Reading a Nanobody Interface on a CDI Immunity Protein, One Substitution at a Time

The surface addressed here poses a mixed chemical problem. One part is an exposed strand, Ala48 to Gly52, whose glycines offer a binder little side chain to hold but leave the backbone open to hydrogen bonding. Around it lie many acidic residues, including Glu59, Glu62, Asp65 and Glu89, with a few basic ones such as Arg46 and Arg75, and greasy patches at Ile57, Phe64 and Phe77. A binder has to match backbone, charge and hydrophobic surface at once.

The target is a CDI immunity protein domain-containing protein from Burkholderiaceae. Immunity proteins of this kind protect bacteria from toxins delivered by contact-dependent growth inhibition systems.

Target sequence: MDYFKEAFGGFHPLFDQDAALKLALDVIFADHRLDDLISVISFEERVAGIGGEPGWIIEHREEFDEGWPQGSTFRSFVEPEVYPMENPEFYCDDKTFRRYVEAIANVYEVRHPERKQDLDRLKAALSGL

The binder is a nanobody, numbered sequentially along the chain shown rather than by an antibody scheme.

Starting nanobody: QVQLQESGGGLVQAGGSLRLSCAASGSGFFIIRMGWYRQAPGKEREFVATIAIGGRTNYADSVKGRFTISRDNAKNTVYLQMNSLKPEDTAVYYCAVKVLDLSSGYHIEYYWGQGTQVTVSS

The two are predicted to dock like this:
Amino acid sequence: MDYFKEAFGGFHPLFDQDAALKLALDVIFADHRLDDLISVISFEERVAGIGGEPGWIIEHREEFDEGWPQGSTFRSFVEPEVYPMENPEFYCDDKTFRRYVEAIANVYEVRHPERKQDLDRLKAALSGL
Amino acid sequence: QVQLQESGGGLVQAGGSLRLSCAASGSGFFIIRMGWYRQAPGKEREFVATIAIGGRTNYADSVKGRFTISRDNAKNTVYLQMNSLKPEDTAVYYCAVKVLDLSSGYHIEYYWGQGTQVTVSS
Repeated sequence: MDYFKEAFGGFHPLFDQDAALKLALDVIFADHRLDDLISVISFEERVAGIGGEPGWIIEHREEFDEGWPQGSTFRSFVEPEVYPMENPEFYCDDKTFRRYVEAIANVYEVRHPERKQDLDRLKAALSGL
Repeated sequence: QVQLQESGGGLVQAGGSLRLSCAASGSGFFIIRMGWYRQAPGKEREFVATIAIGGRTNYADSVKGRFTISRDNAKNTVYLQMNSLKPEDTAVYYCAVKVLDLSSGYHIEYYWGQGTQVTVSS
């Protein structure tokens, strides 16, 4: 069920600056939460973020989100006490977020061809980034 | 649902201090970020300060060095300590909280308080 190695080449919680995003996406795809991911990408029903137990979130920057690095549009965060990581927070722009989601979605498609319709909807949502 | 209780506003002379509080109560949510915004008469609402779950704080340039945001995680309460107040700080101050809603499929939602008046006289 671990997508890290195939999608991203590995995961090193002590060094990876992008660890929070990798972990969140691994959980999202392991739990088949494609509809939720589409919703946060596209602001469907004004969903500006998703999360899960134990203790992770992905936020899509809204009009009222202040103090983010210049140019960033997505934030991933994990609770350090649940996921002991050196970098529990990762900000990125649309291009970077799309690249990560595409990488894990390609691995997911091979493992779950029965979900092609949902993956096509996800690809459509990503194309708007 | 999240309910917000703001307190601590009032009238103070320039150079004085006030401390605002905002407590979030209810069930089925996890707080991601809390913060303060303000709106003076005839002006648009503006950002004042935020504090994220990891403790990172951010301030508007106009309040840096005078205002301090802090959080009591056990009480789900955010505080804004306002020192060296100026007449230009006069506004309605709104608490805002961003939560992970556990009952809505773990979607992130924003809630606003009803506001508390701060008036700084010269």

Every structure and outcome below is computed by a prediction model; none has been tested at the bench.

In the starting model, CDR3 does much of the work. Binder Tyr106 and Ile108 pair backbone to backbone with target Gly51 and Gly49, while binder Arg33 and Lys98 form salt bridges with target Glu59 and Asp65. Each candidate below carries one substitution and is compared with the baseline, the best design so far.

1. What does R33P do in CDR1, replacing a long, charged side chain with a compact ring?
Result: predicted affinity decreases, and the baseline stays. Arg33 forms salt bridges with target Glu59 and Asp65, although it also sits near the like-charged Arg75. For Pro33 the model gives no reliable placement. A likely reason is that proline cannot replace the positive charge facing those acids.

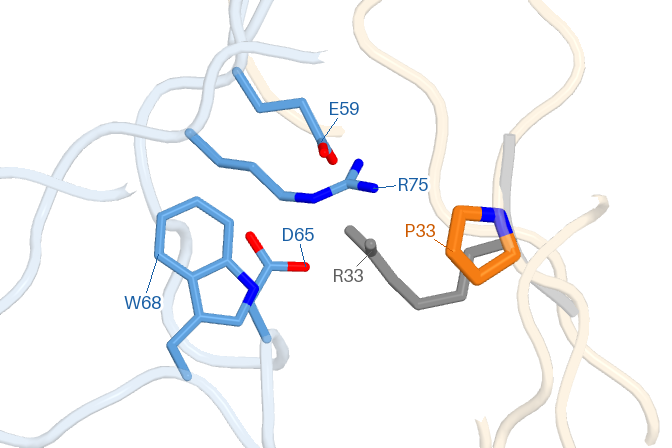
R33P, with the old side chain in gray, the new one in orange and target Glu59, Asp65, Trp68 and Arg75 in blue, the variant laid onto the earlier design's pose. These views use one predicted model apiece and draw its polar contacts as dashes; some don't hold up in repeat predictions, and the text doesn't count them.

2. Can an aromatic residue serve at the same position, as in R33Y?
Result: the predicted effect is negative, and the baseline is retained. The arginine's salt bridges to target Glu59 and Asp65 are again the contacts at stake, and Tyr33 is not placed with confidence either. Tyrosine is large and can hydrogen bond, but it is neutral, so the missing positive charge is again the probable cause.

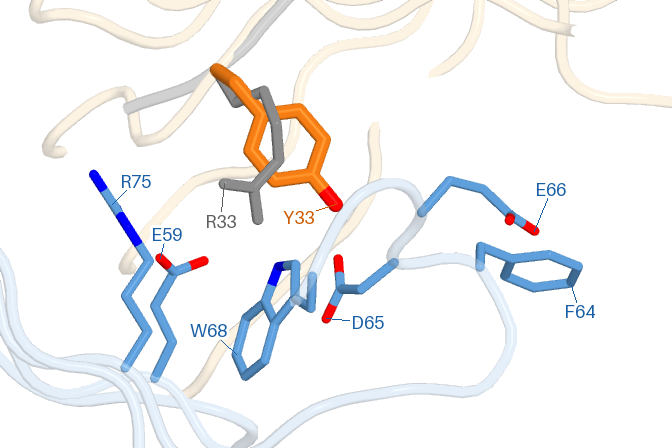
R33Y beside target Glu59, Phe64, Asp65, Glu66, Trp68 and Arg75, the variant laid onto the earlier design's pose.

3. What follows from E109Y in CDR3, an acid exchanged for an aromatic ring?
Result: predicted affinity increases, so E109Y is carried forward into the baseline. Glu109 has no lasting contact with the target, whereas Tyr109 rests against target Arg46 and Val47. The gain plausibly comes from a broad aromatic side chain covering surface that the glutamate left unused.

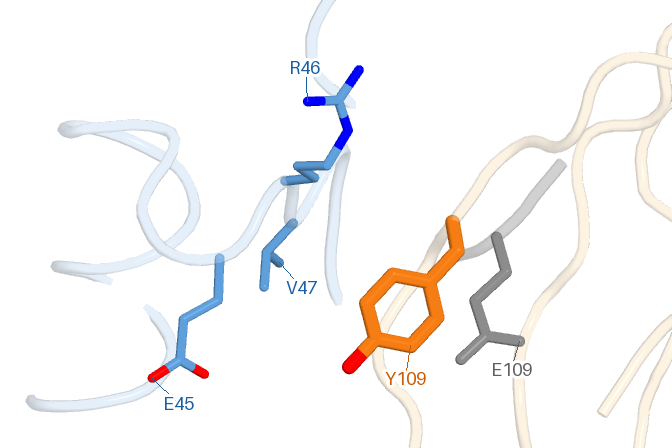
E109Y near target Glu45, Arg46 and Val47.

4. How does N58H fare in CDR2, where one polar side chain replaces another with a ring?
Result: the predicted effect is negative, and Asn58 stays in the baseline. The contacts do not explain this. Asn58 only grazes target Glu66 and Gly67, while His58 sits more firmly against both. More contact in the model does not bring a better prediction here.

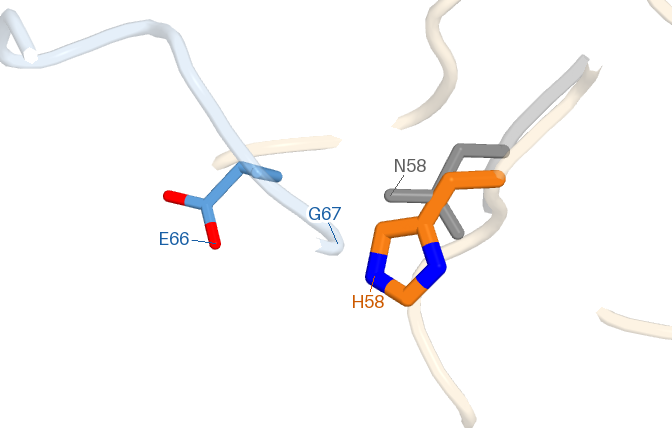
N58H near target Glu66 and Gly67.

5. Does CDR3 accept L100Y, a larger side chain with a hydroxyl group?
Result: predicted affinity decreases sharply, and the candidate is dropped. Leu100 lies against target Ile57, one nonpolar side chain against another. Tyr100 has no dependable placement in the model. The added bulk and polarity may suit this nonpolar contact poorly.

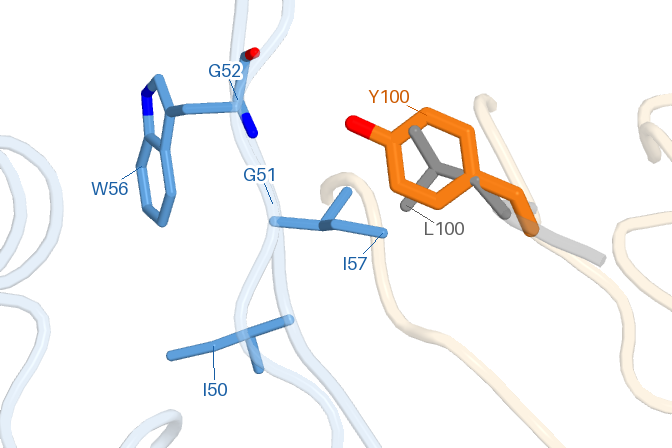
L100Y near target Ile50, Gly51, Gly52, Trp56 and Ile57.

6. Is there room for T50F in CDR2, a small polar residue turned into a large aromatic one?
Result: predicted affinity decreases, leaving the baseline unchanged. Neither Thr50 nor Phe50 keeps a stable contact with the target, so the interface offers no direct explanation. What the model does show is that the added ring finds no lasting partner.

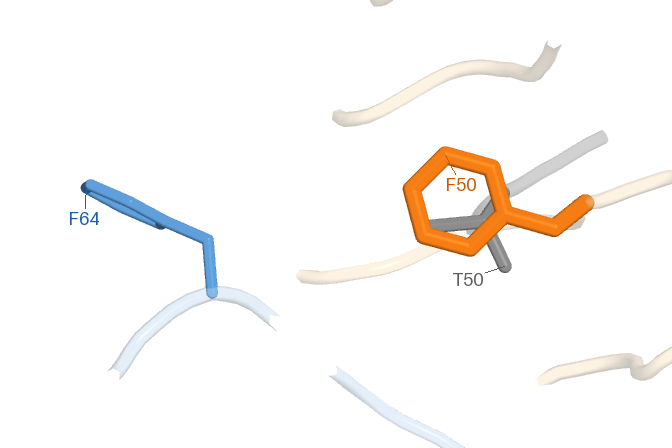
T50F near target Phe64.

7. What does Y110R change in CDR3, where a neutral ring gives way to a flexible positive charge?
Result: the predicted effect is positive, and Y110R joins E109Y in the baseline. Tyr110 lies against target Glu62. Arg110 forms salt bridges with target Glu62 and Asp65, and its backbone hydrogen bonds to Arg46. Opposite charges probably help. Contacts also shift elsewhere: binder Ile53 now touches target Phe77 and its backbone bonds to Arg75, while His107 no longer rests against Asp36.

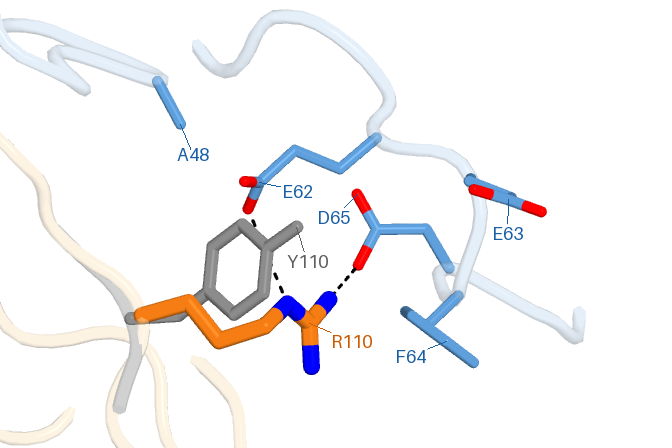
Y110R near target Ala48, Glu62, Glu63, Phe64 and Asp65.

8. Can I108T keep the CDR3 strand in place with a smaller, more polar side chain?
Result: predicted affinity falls by a large margin, and Ile108 remains. Its backbone pairs with target Ala48 and Gly49, and its side chain covers Ala48, Gly49, Ile50 and Ile57. Thr108 has no trustworthy placement. Threonine's hydroxyl is probably a poor match for such a nonpolar setting.

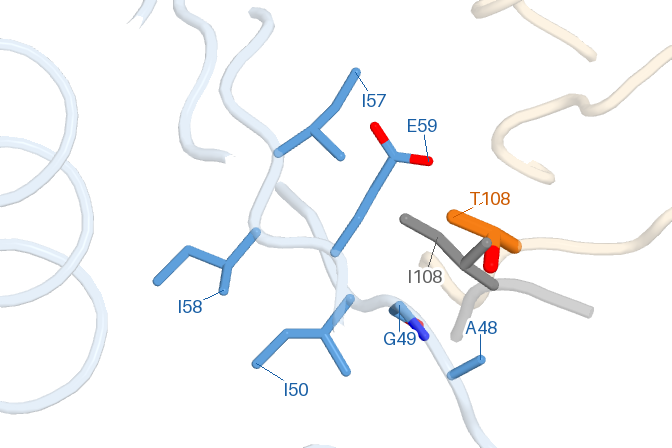
I108T near target Ala48, Gly49, Ile50, Ile57, Ile58 and Glu59.

9. Does L100Y behave differently now that Tyr109 and Arg110 are in the baseline?
Result: the predicted effect is again strongly negative, and Leu100 stays. In this baseline Leu100 sits against target Gly51. Tyr100 holds no stable target contact, and binder Tyr106 loses its contact with target Glu53. As before, a bulkier, more polar side chain seems ill suited to this spot.

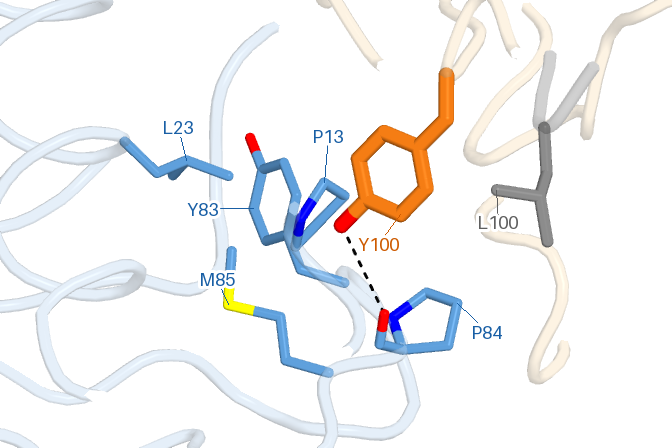
L100Y near target Pro13, Leu23, Tyr83, Pro84 and Met85, the old binder laid onto the new pose.

10. How much does the charge at position 110 matter, judged by R110L?
Result: predicted affinity is essentially unchanged, so the baseline keeps Arg110. The salt bridges to target Glu62 and Asp65 disappear, but Leu110 touches Glu62 and Phe64 and retains the backbone hydrogen bond to Arg46. Nonpolar contact may offset the lost charge pairing. Elsewhere, Arg33 gains a salt bridge with Asp65 while Ile53 loses its contacts with Arg75 and Phe77.

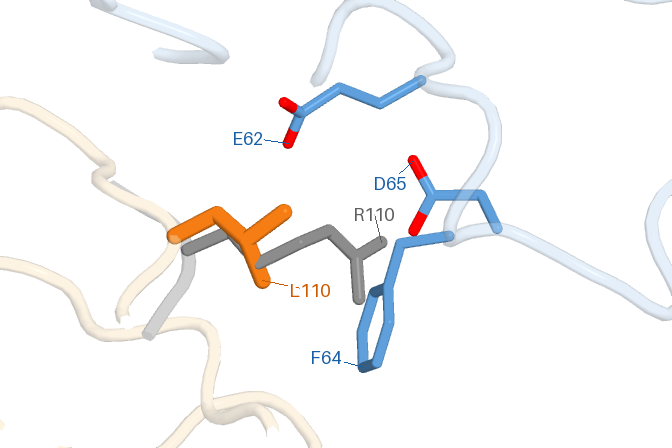
R110L near target Glu62, Phe64 and Asp65.

11. Is I108L, a swap between two nonpolar side chains of equal size, a neutral change?
Result: no, predicted affinity decreases greatly, and Ile108 is kept. The nanobody shifts on the target, and Leu108 ends up against target Pro13 instead of pairing with Ala48 and Gly49. Since size and polarity barely differ, the side chain's shape is the likely issue: isoleucine branches next to the backbone, leucine farther out.

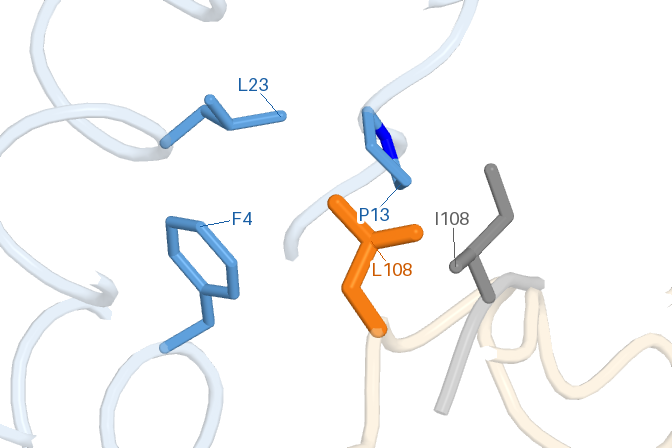
I108L near target Phe4, Pro13 and Leu23, the old binder laid onto the new pose.

12. Does CDR3 need its aromatic ring at position 106, or will Y106M do?
Result: the predicted effect is negligible, and Tyr106 remains in the baseline. Met106 keeps the backbone pairing with target Gly51 and still covers Gly51 and Gly52, but it gives up the tyrosine's contact and hydrogen bond with Glu53. The preserved backbone pairing may account for the small effect.

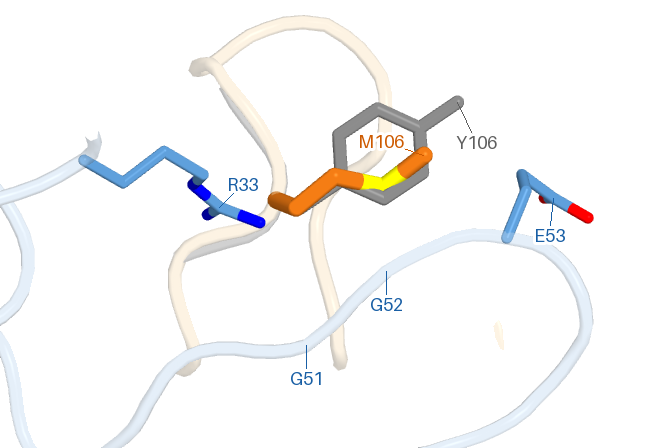
Y106M near target Arg33, Gly51, Gly52 and Glu53.

13. What does I53N do in CDR2, where a greasy side chain becomes a polar one?
Result: predicted affinity increases, and I53N is carried forward with E109Y and Y110R. Ile53 touches target Phe77 and reaches Arg75 only through its backbone. Asn53 keeps the Phe77 contact and hydrogen bonds to Arg75 with its side chain, a sensible match of polar groups. Binder Arg33 also gains a hydrogen bond to target Tyr91, while Ile32 loses its contact with Glu59.

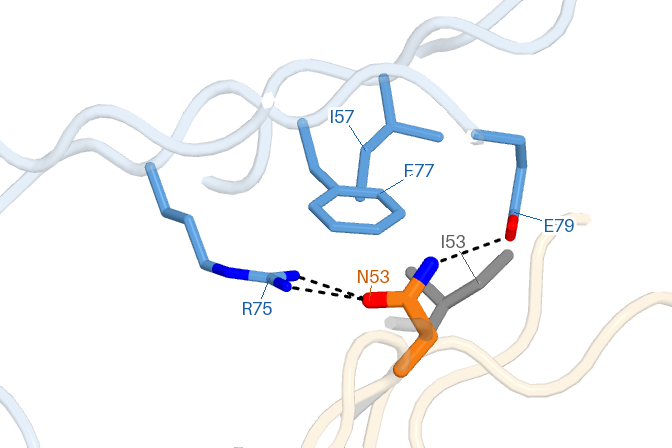
I53N near target Ile57, Arg75, Phe77 and Glu79.

14. With Asn53 in place, is L100Y any better tolerated?
Result: predicted affinity again drops heavily, and the baseline stands. Leu100 sits against target Gly51. With Tyr100 the nanobody adopts a different pose, in which the tyrosine touches target Pro13 and Leu14 and hydrogen bonds to the backbone of Pro84. The new side chain finds partners, but away from the original site, again consistent with a poor fit there.

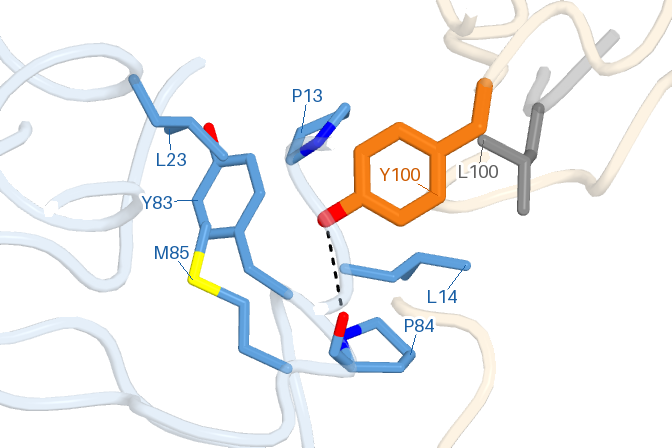
L100Y near target Pro13, Leu14, Leu23, Tyr83, Pro84 and Met85, the old binder laid onto the new pose.

15. Can Ile108 lose a single methylene group, as in I108V?
Result: the predicted effect is close to zero, so the baseline is unchanged. Val108 keeps the backbone pairing with target Ala48 and Gly49 and still covers both, though it no longer reaches Ile50 or Ile57. Valine is nonpolar and branches next to the backbone, as isoleucine does, which probably explains the tolerance.

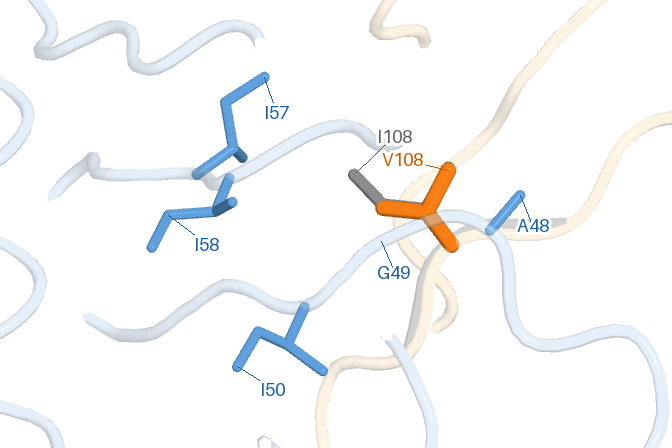
I108V near target Ala48, Gly49, Ile50, Ile57 and Ile58.

16. What does N58H do against the current baseline?
Result: the predicted effect is strongly negative, and Asn58 stays. Here Asn58 touches target Gly67 and its side chain hydrogen bonds to that residue's backbone. His58 instead lies against Pro54, and contacts made by binder Arg33, Phe47 and Lys98 are lost as well. The larger ring may not fit where the compact asparagine does.

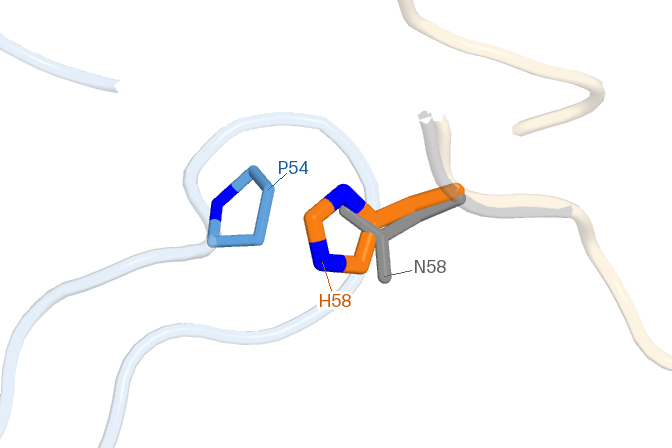
N58H near target Pro54, the old binder laid onto the new pose.

17. What if the charge at position 110 is reversed, as in R110E?
Result: predicted affinity decreases by a wide margin, and Arg110 is retained. The arginine forms salt bridges with target Glu62 and Asp65. Glu110 gets no confident placement. Repulsion between a third acid and the two already there is the natural inference.

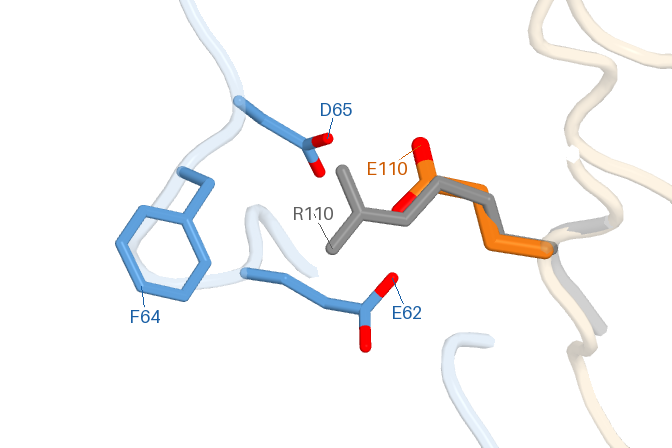
R110E near target Glu62, Phe64 and Asp65, the variant laid onto the earlier design's pose.

18. Does A52N, which adds a polar side chain in CDR2, bring anything new?
Result: predicted affinity stays about level, and Ala52 is kept. Ala52 scarcely meets target Arg75, whereas Asn52 rests against it and hydrogen bonds to Glu89 and Tyr91. In exchange, binder Arg33 loses its own hydrogen bond to Tyr91, so the gain and the loss may roughly cancel.

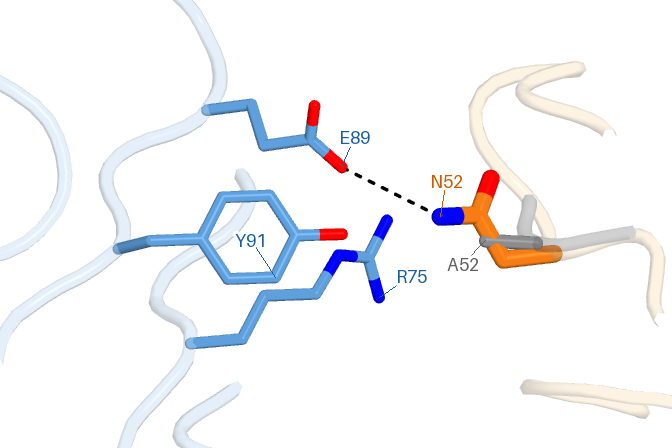
A52N near target Arg75, Glu89 and Tyr91.

The best design of the series combines E109Y, Y110R and I53N, and its predicted affinity is far above that of the starting nanobody.

Final nanobody: QVQLQESGGGLVQAGGSLRLSCAASGSGFFIIRMGWYRQAPGKEREFVATIANGGRTNYADSVKGRFTISRDNAKNTVYLQMNSLKPEDTAVYYCAVKVLDLSSGYHIYRYWGQGTQVTVSS

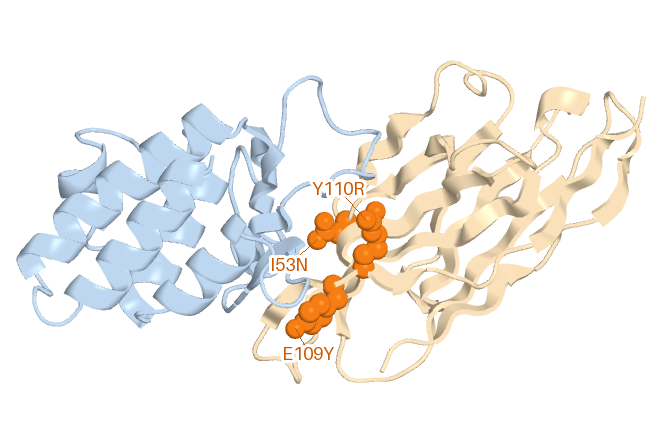
The whole final complex, with the target in pale blue, the nanobody in pale orange and the side chains changed by I53N, E109Y and Y110R as orange spheres.

What this target wants from a binder

The predictions favor a CDR3 that pairs with the target's exposed strand through its backbone. Position 108 carries much of that interface and needs a nonpolar side chain branched next to the backbone: isoleucine and valine serve about equally, while threonine and leucine do badly. Position 106 is more forgiving, since methionine matches tyrosine. Leucine is the choice at position 100, where tyrosine fails against three successive baselines.

Charge matters around the target's acids. Position 33 favors arginine over proline or tyrosine, facing Glu59. At position 110, arginine improves on tyrosine, but leucine does as well as arginine, so a positive charge is useful rather than essential; a negative one is to be avoided. Position 109 favors tyrosine over glutamate, beside Arg46 and Val47.

In CDR2, asparagine suits position 53, next to Arg75 and Phe77, and position 58, next to Gly67, where histidine does worse both times. Phenylalanine is best avoided at position 50, for reasons the contacts leave open, and asparagine at position 52 adds contacts without a predicted benefit. New contacts, then, are not enough: the predictions favor those that leave the rest of the interface intact.